# Reading an aldo/keto reductase minibinder, substitution by substitution

The target is an aldo/keto reductase from Brachybacterium.

Target sequence: MREEGLVRAIGVGSKDSAVLTRAVRTGLLDLVMVSWRYTLLEQPAAEELLPACQHHDVAVVAVSVFNSGILARPEPPDDATYEYGQAPVAMLERAREIAAIAGDHGVELPDLAIQFPLLHPAIRSVVLGMRTAAQVRSNIERMSTPVPPEVWEQIDVR

Starting binder sequence: SKMIIFKVSSNNPNLKEILKEYEKVKKEEKKKGVLLGVMINDIPVDDGGDEVPKGDFVFELEL

In silico complex, binder last:
């Protein structure tokens, strides 16, 4: 039941872009949550899912934008994980490359990680997990940090 | 208009403190034209740690 002054939305989420694309094409959904498949490190959701969502007027919410923590600190840790295991070396090297570009311009890797999904016109929202009250404010600060446009050009993400 | 959605686990021992701060920040950000939402559930999301959802899920947003 909808409360006065509040709106609740129900959606389906997945890390499987193909499953979500099929669900979107039914025309029955207003909202989907895509996990992991549109981050600084990889963008497979851009191939079919995001265009399908634009075509069907389905709002997209991006979640898991830190790639299992690889992108959560200014410097990716050596023991970072990916897909529930140790992150591949190439993925860590790419994250460190992006972190170096960010640092050269006075911003931090997590600033890029949370802002990047919102650059795509199909993506209306990001989900940021929290364990502490302080993270409410720190996440807002990161989202509000100005990122010079040349940073996005140098990392060359699509 | 962009929206930022904060997710908190239902069993987080800091839940009340987090929601109190969230409501304060939501009011502040609304004055700037920034919309916030919240999700309270036990579906893991990447909160800077290692946990992510393993499969498909249904979620509910409070706006």
């Amino acid at each position: 039941m909808r409360e006065e002054g509040l709106v609740r939305a129900i959606g389906v989420g997945s890390k499987d872009s193909a499953v979500l694309t099929r669900a979107v094409r039914t025309g029955l959904l207003d909202l989907v949550m895509v996990s992991w498949r549109y981050t600084l490190l990889e963008q497979p959701a851009a191939e079919e899912l995001l265009p399908a969502c634009q075509h069907h007027d389905v709002a997209v919410v991006a979640v898991s934008v830190f790639n299992s923590g690889i992108l959560a600190r200014p410097e990716p840790p050596d023991d970072a994980t990916y897909e529930y295991g140790q992150a591949p070396v190439a993925m860590l090297e790419r994250a460190r490359e992006i972190a170096a570009i960010a640092g050269d311009h006075g911003v931090e890797l997590p600033d890029l990680a949370i802002q990047f999904p919102l650059l795509h016109p199909a993506i209306r929202s990001v989900v940021l997990g929290m364990r502490t009250a302080a993270q409410v404010r720190s996440n807002i600060e990161r989202m509000s940090t100005p990122v010079p446009p040349e940073v996005w050009e140098q990392i060359d993400v699509r | 208009s962009k929206m930022i959605i904060f997710k908190v686990s239902s069993n987080n021992p800091n839940l009340k403190e987090i929601l109190k701060e969230y409501e304060k920040v939501k009011k502040e950000e609304k004055k700037k034209g920034v919309l916030l939402g919240v999700m309270i559930n036990d579906i893991p999301v990447d909160d800077g740690g290692d946990e992510v959802p393993k499969g498909d899920f249904v979620f509910e947003l409070e706006l």

Every structure and every binding effect described here is computed; none has been measured.

## Alanine in place of Leu36, tryptophan in place of Phe57

What happens when the binder's strand 2 gets a smaller side chain at Leu36 while its strand 3 gets a larger one at Phe57?

Result: this double mutant scores below the reference, which stays as the starting design. Leu36 lies against target Ile140, and alanine loses that contact, probably because it is too short. Trp57 keeps the backbone pairing with target Gly13 but trades Met33 for Ser14. The two effects cannot be separated.

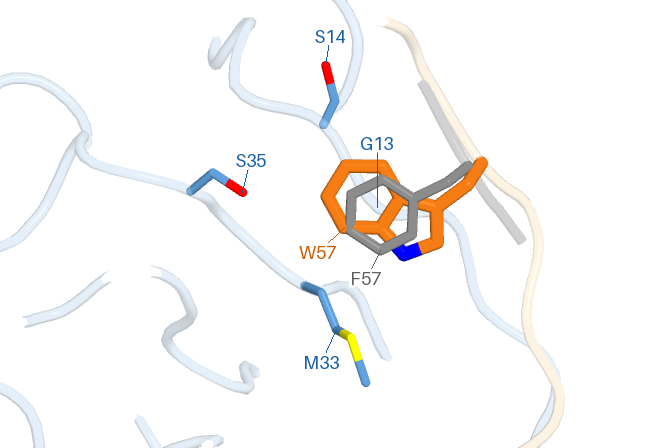
Close-up of tryptophan in place of Phe57, with the old side chain gray, the new one orange and target residues Gly13, Ser14, Met33 and Ser35 blue. Here and below, any dashes link polar atoms that lie close in one sampled model; the description keeps to bonds found in a majority of the models.

## Glutamate in place of Asp46, lysine in place of Phe57

Can a loop acid grow by one carbon at Asp46 while Phe57 becomes a charged lysine?

Result: the pair is predicted to be neutral, so the reference stays. Asp46 hydrogen-bonds through its side chain to the backbone of target Asn67, Ser68 and Gly69; Glu46 loses this and sits loosely near Arg131. Lys57 keeps the pairing with Gly13 but gives up Met33. Contacts this reduced do not explain an even outcome.

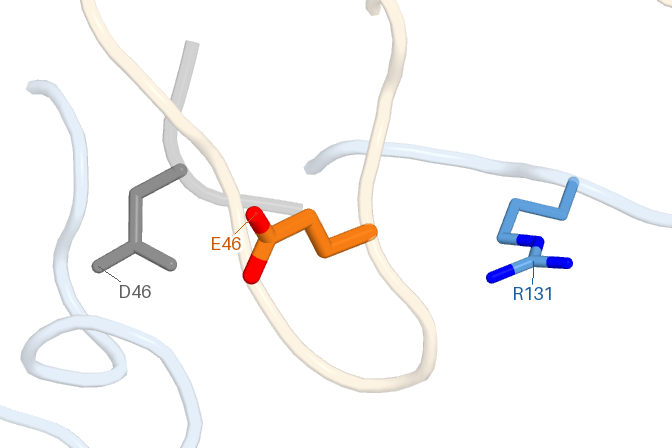
Close-up of glutamate in place of Asp46, the old binder laid onto the new pose, with target residue Arg131.

## Tyrosine in place of Ile18, glutamine in place of Glu29

Both positions lie on the binder's helix 1. Does an aromatic ring at one and a lost charge at the other help?

Result: computed binding goes down, and the reference is unchanged. Tyr18 keeps all of Ile18's contacts, with target Met130, Arg131, Thr132 and Ala133, and adds a hydrogen bond to the backbone of Arg131. Gln29 still meets Ile140. The losses are nearby: binder Asn14 drops its bond to Arg131's backbone, and Glu21 its packing against Val136 and Arg137. Perhaps the bulkier tyrosine disturbs its neighbors.

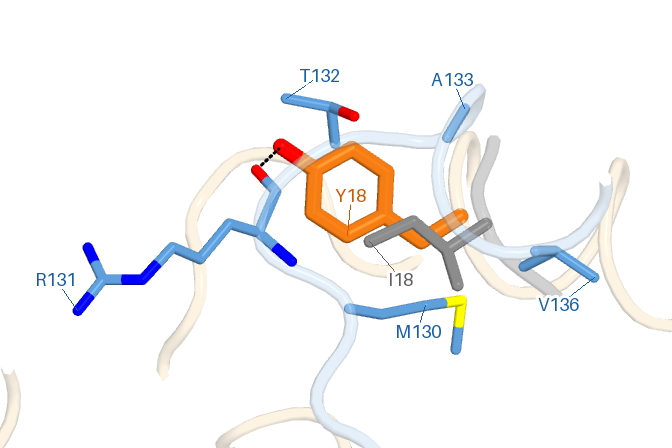
Close-up of tyrosine in place of Ile18, with target residues Met130, Arg131, Thr132, Ala133 and Val136.

## Leucine in place of Ile5, phenylalanine in place of Leu36

Here one nonpolar side chain replaces another on strand 1 and again on strand 2. Is being nonpolar enough?

Result: the mutant comes out behind in the prediction, and the reference stands. Leu5 retains the backbone pairing with target Val126 and Leu128 and the packing against Ser125 and Val127; Phe36 still reaches Ile140. Since the direct contacts survive, they do not account for the drop, though binder Phe6 does lose Val136.

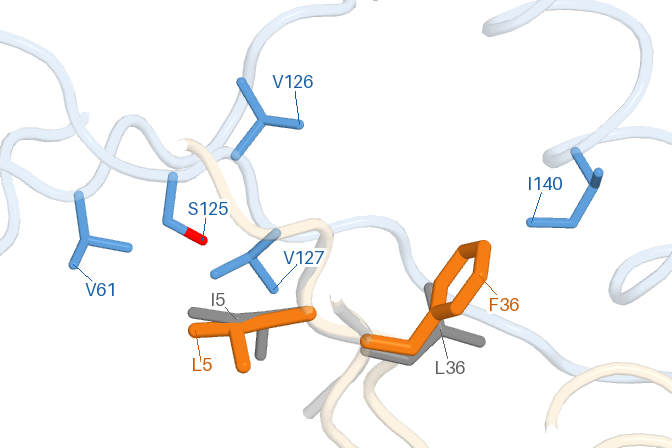
Close-up of leucine in place of Ile5 and phenylalanine in place of Leu36, with target residues Val61, Ser125, Val126, Val127 and Ile140.

## Serine in place of Glu29

What does helix 1 lose if Glu29 shrinks to a small, uncharged serine?

Result: almost nothing; the substitution scores level with the reference, which is kept. Glu29 lies against target Ile140, and the shorter serine hardly reaches it. The likely inference is that this contact carries little weight.

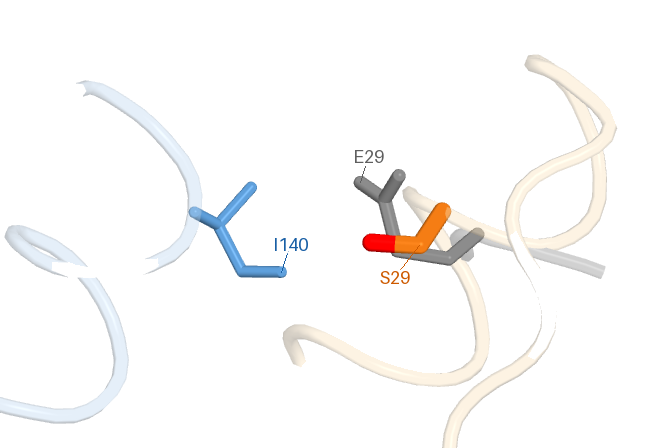
Close-up of serine in place of Glu29, with target residue Ile140.

## Threonine in place of Ile18, isoleucine in place of Leu61

Suppose Ile18 on helix 1 becomes smaller and more polar, while Leu61 on strand 3 changes only its branching. Which way does the prediction move?

Result: up. The double mutant scores above the reference and becomes the new one. Thr18 keeps target Met130 and Thr132 but releases Arg131 and Ala133. Ile61 preserves the backbone pairing with Ala9. Elsewhere, binder Tyr22 now meets Met130. Fewer contacts at position 18 do not explain a gain, and neither substitution can be credited alone.

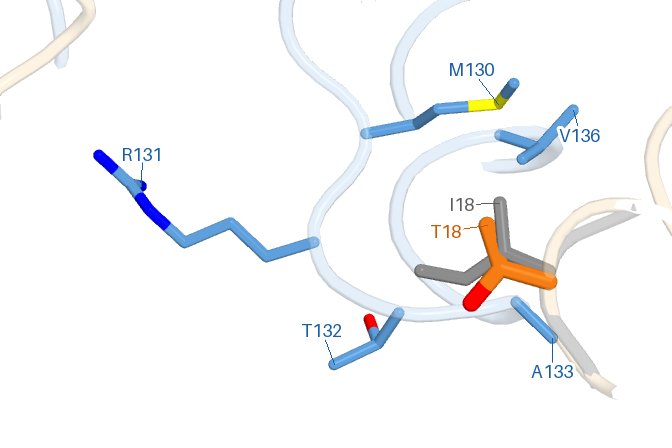
Close-up of threonine in place of Ile18, with target residues Met130, Arg131, Thr132, Ala133 and Val136.

## Aspartate in place of Glu62

Glu62 sits near the end of strand 3. Does it matter if the acid is one carbon shorter?

Result: the substitution is predicted to be neutral, and the reference remains. Glu62 makes only loose contact with target Val7 and Arg8, whereas Asp62 forms a salt bridge with Arg8. Opposite charges attract, but here the new bridge seems to add little by itself.

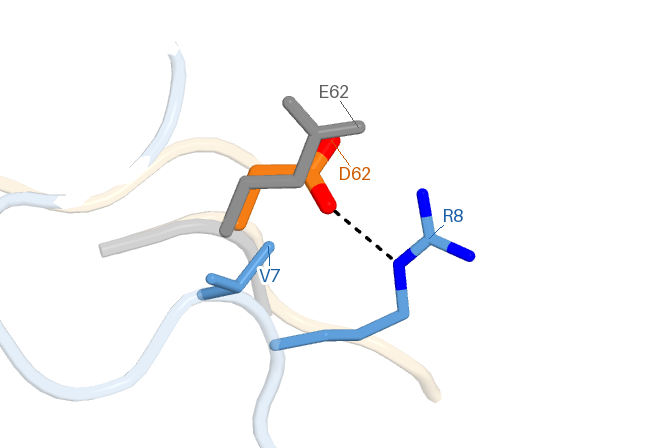
Close-up of aspartate in place of Glu62, with target residues Val7 and Arg8.

## Arginine in place of Ser1

Could a long, positively charged side chain at the binder's first residue find a partner?

Result: computed binding holds steady, so the reference does too. Both Ser1 and Arg1 only graze target Arg124. Two positive charges offer each other no attraction, which may be why the extra length brings no benefit.

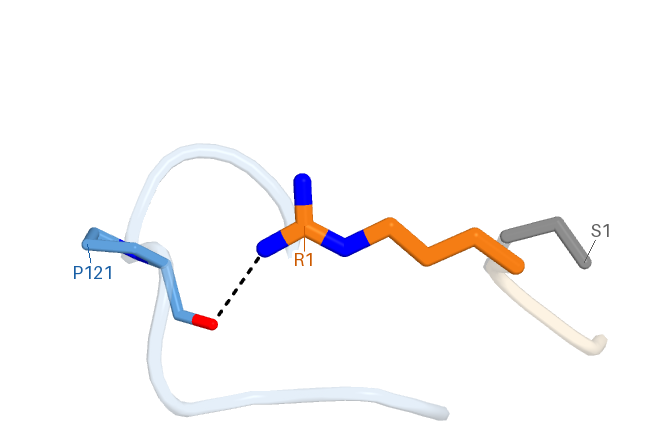
Close-up of arginine in place of Ser1, with target residue Pro121.

## Phenylalanine in place of Lys7, tryptophan in place of Asn12

Now two aromatic residues arrive together, one on strand 1 and one in the loop after it. Do they add grip?

Result: the pair is computed to be strongly unfavorable, and the reference stays. Phe7 keeps the backbone pairing with target Leu128 and Met130. Trp12 rests against Met130 and Arg131 but loses Asn12's side-chain hydrogen bond to Arg131's backbone. Binder Lys2 also loses its bonds to the backbone of Leu118, His120 and Ile123. Lost polar contacts may outweigh the added packing, though the pair hides each share.

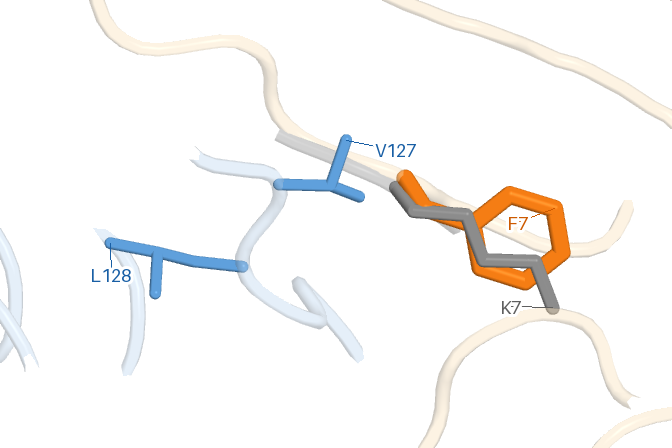
Close-up of phenylalanine in place of Lys7, with target residues Val127 and Leu128.

## Phenylalanine in place of Lys7, tryptophan in place of Phe57

What if Phe7 is paired instead with a tryptophan on strand 3?

Result: this mutant scores below the reference, which is retained. Trp57 holds Gly13 and Met33 of the target and even gains Val63, while Phe7 keeps its backbone pairing. Contact at the changed positions does not explain the deficit; elsewhere, Lys2 loses a bond to His120's backbone and binder Val45 leaves Val63.

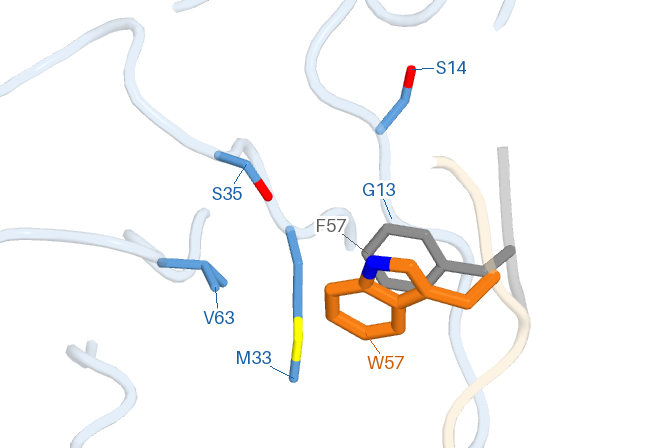
Close-up of tryptophan in place of Phe57, with target residues Gly13, Ser14, Met33, Ser35 and Val63.

## Proline in place of Glu51

Glu51 lies in a loop and has no steady contact with the target. Can a rigid, nonpolar residue do more there?

Result: yes, this substitution is predicted to be beneficial, and the mutant becomes the reference. Pro51 rests against target Val63, and its backbone hydrogen-bonds to Ser64. A plausible reason is that nonpolar proline suits nonpolar Val63 better than a charged glutamate does. The gain comes despite binder Asp46 losing contacts with Ser64 and Ser68.

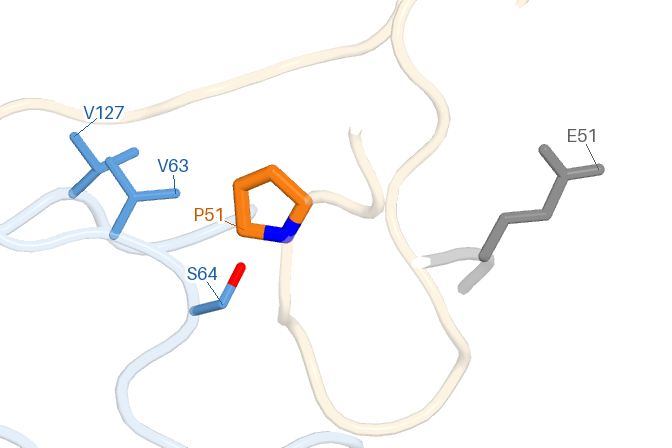
Close-up of proline in place of Glu51, the old binder laid onto the new pose, with target residues Val63, Ser64 and Val127.

## Phenylalanine in place of Val38, serine in place of Phe57

Does a larger side chain on strand 2 make up for a much smaller one on strand 3?

Result: no; computed binding goes down by a large margin, and the reference stays. Phe38 gains packing against target Met130. Ser57 keeps the Gly13 pairing but loses Met33. That loss cannot be the whole story, because Lys57 shares it in a mutant that scores about even.

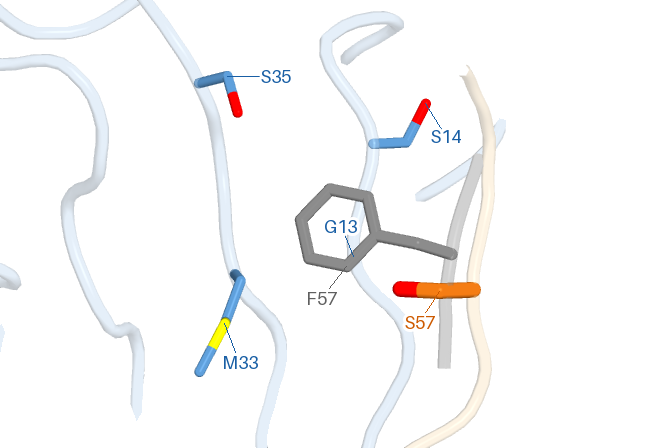
Close-up of serine in place of Phe57, with target residues Gly13, Ser14, Met33 and Ser35.

## Tryptophan in place of Leu36

This time position 36 is changed alone. Is the largest side chain welcome?

Result: it comes out behind in the prediction, leaving the reference as it is. Trp36 still meets target Ile140, but binder Phe6 loses Asn139. Tryptophan may simply be too bulky for this spot.

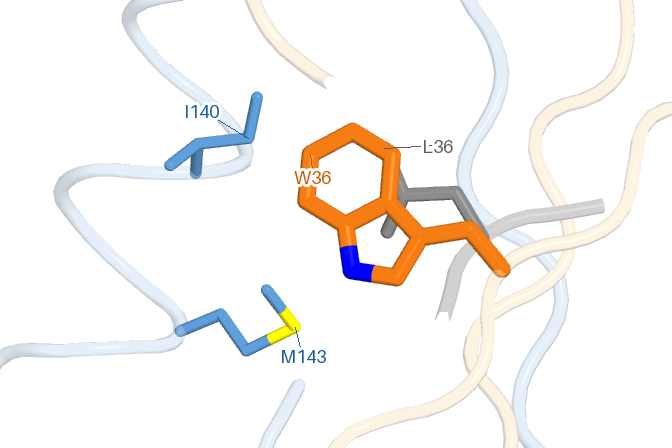
Close-up of tryptophan in place of Leu36, with target residues Ile140 and Met143.

## Isoleucine in place of Val8, alanine in place of Leu63

How much do side chains matter at the end of strand 1 and at the binder's last residue?

Result: little, it seems; the pair is predicted to be neutral and the reference is kept. Ile8 still lies against target Met130. Ala63 retains the backbone pairing with Val7 but loses the side-chain packing, which is perhaps of minor value at a chain end.

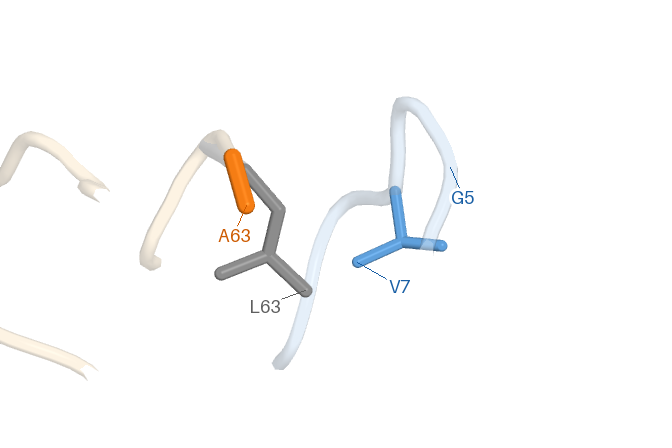
Close-up of alanine in place of Leu63, with target residues Gly5 and Val7.

## Leucine in place of Glu21

Can helix 1 exchange a charged side chain for a nonpolar one of similar size?

Result: the substitution is predicted to be highly deleterious, and the reference holds. Glu21 forms a salt bridge with target Arg137 and also lies against Ala133. Leu21 keeps only Ala133. The probable reason is plain: an uncharged side chain cannot pair with arginine's positive charge.

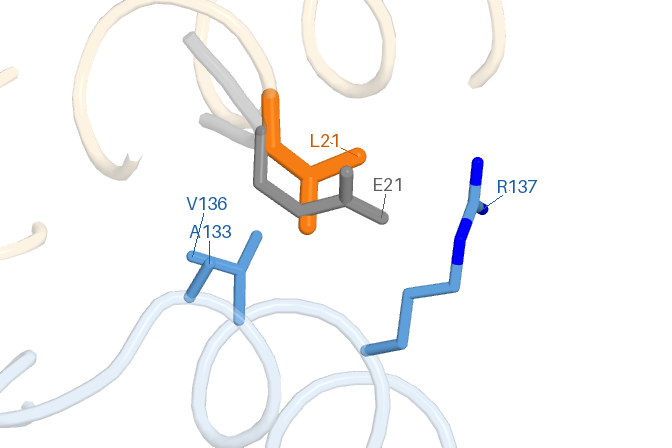
Close-up of leucine in place of Glu21, with target residues Ala133, Val136 and Arg137.

## Histidine in place of Lys7, aspartate in place of Glu62

Aspartate returns at position 62, now joined by histidine on strand 1. Does the company change the outcome?

Result: the pair is computed to be favorable and becomes the reference. His7 keeps the backbone pairing with target Leu128 and Met130 but loses Val127; Asp62 keeps the salt bridge with Arg8. Asp62 alone is neutral in an earlier background, so His7 may contribute, but it is never tested alone.

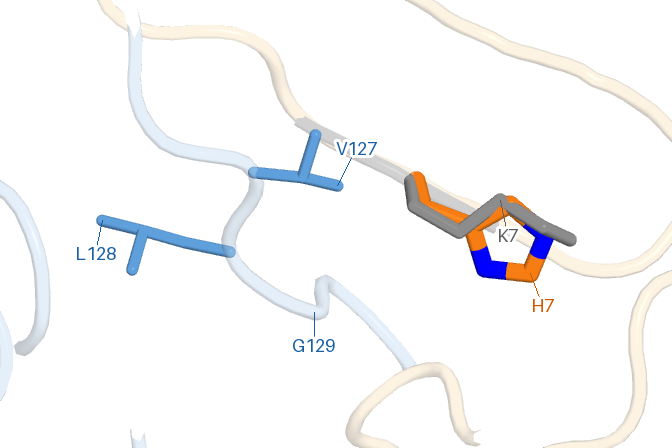
Close-up of histidine in place of Lys7, with target residues Val127, Leu128 and Gly129.

## Leucine in place of Phe57

If position 57 wants a nonpolar residue, will leucine do?

Result: not fully; it scores below the reference, which stays. Leu57 keeps Gly13 but loses target Met33. The smaller side chain, without an aromatic ring, probably covers less of the nonpolar surface.

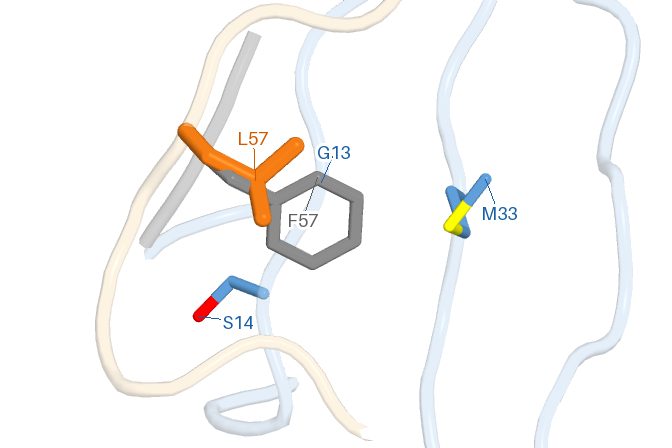
Close-up of leucine in place of Phe57, with target residues Gly13, Ser14 and Met33.

## Arginine in place of Lys2, valine in place of Ile61

Both substitutions preserve chemical character. Is the prediction equally conservative?

Result: yes, computed binding is about unchanged, and the reference is kept. Lys2 hydrogen-bonds to the backbone of target Leu118 and Ile123; Arg2 loses both and only nears Met143. Val61 keeps the pairing with Ala9. The lost contacts carry no visible penalty, and the model does not show why.

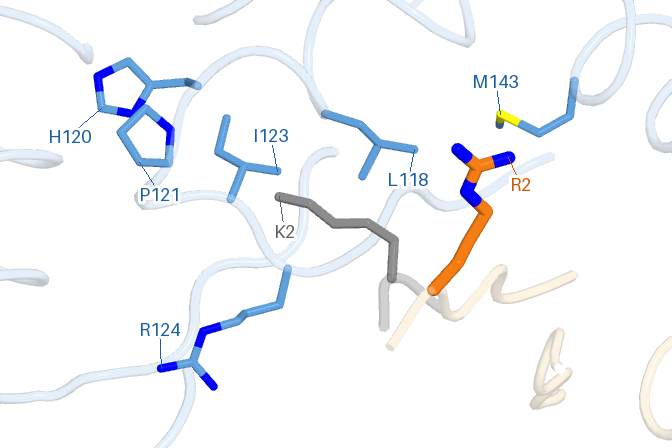
Close-up of arginine in place of Lys2, with target residues Leu118, His120, Pro121, Ile123, Arg124 and Met143.

## The best design

The overall best is the mutant with His7, Thr18, Pro51, Ile61 and Asp62, predicted to be far better than the start.

Final binder sequence: SKMIIFHVSSNNPNLKETLKEYEKVKKEEKKKGVLLGVMINDIPVDDGGDPVPKGDFVFEIDL

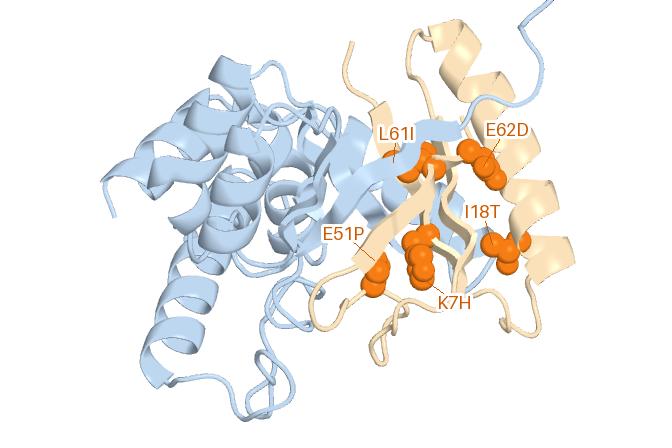
The whole final complex, target pale blue and binder pale orange, with the side chains that differ from the start as orange spheres.

## What this target wants from a binder

The predictions favor a binder whose strands 1 and 3 pair, backbone to backbone, with two target strands: binder residues 3, 5 and 7 with target residues 124 to 130, and binder residues 57, 59, 61 and 63 with target residues 7 to 13. This pairing persists in many losing mutants, so side chains must matter too.

Position 57 favors phenylalanine against target Met33. Leucine alone is worse, tryptophan and serine appear only in losing pairs, and lysine sits in a neutral one. Position 36 favors leucine near Ile140: tryptophan alone is worse, and alanine and phenylalanine fall in losing pairs.

On helix 1, position 21 calls for a negative charge facing Arg137; avoid a nonpolar replacement. Position 29 tolerates serine. Threonine at 18 belongs to a winning pair and tyrosine to a losing one, so a small side chain there is a reasonable but unproven choice.

In the loop, proline at 51 is the clearest single gain, set against Val63. At position 62 an acid can meet Arg8, with aspartate neutral alone. At position 7, histidine appears in a winning pair and phenylalanine in two losing ones. Avoid assuming that added aromatic bulk helps: here, more packing often comes with a worse prediction.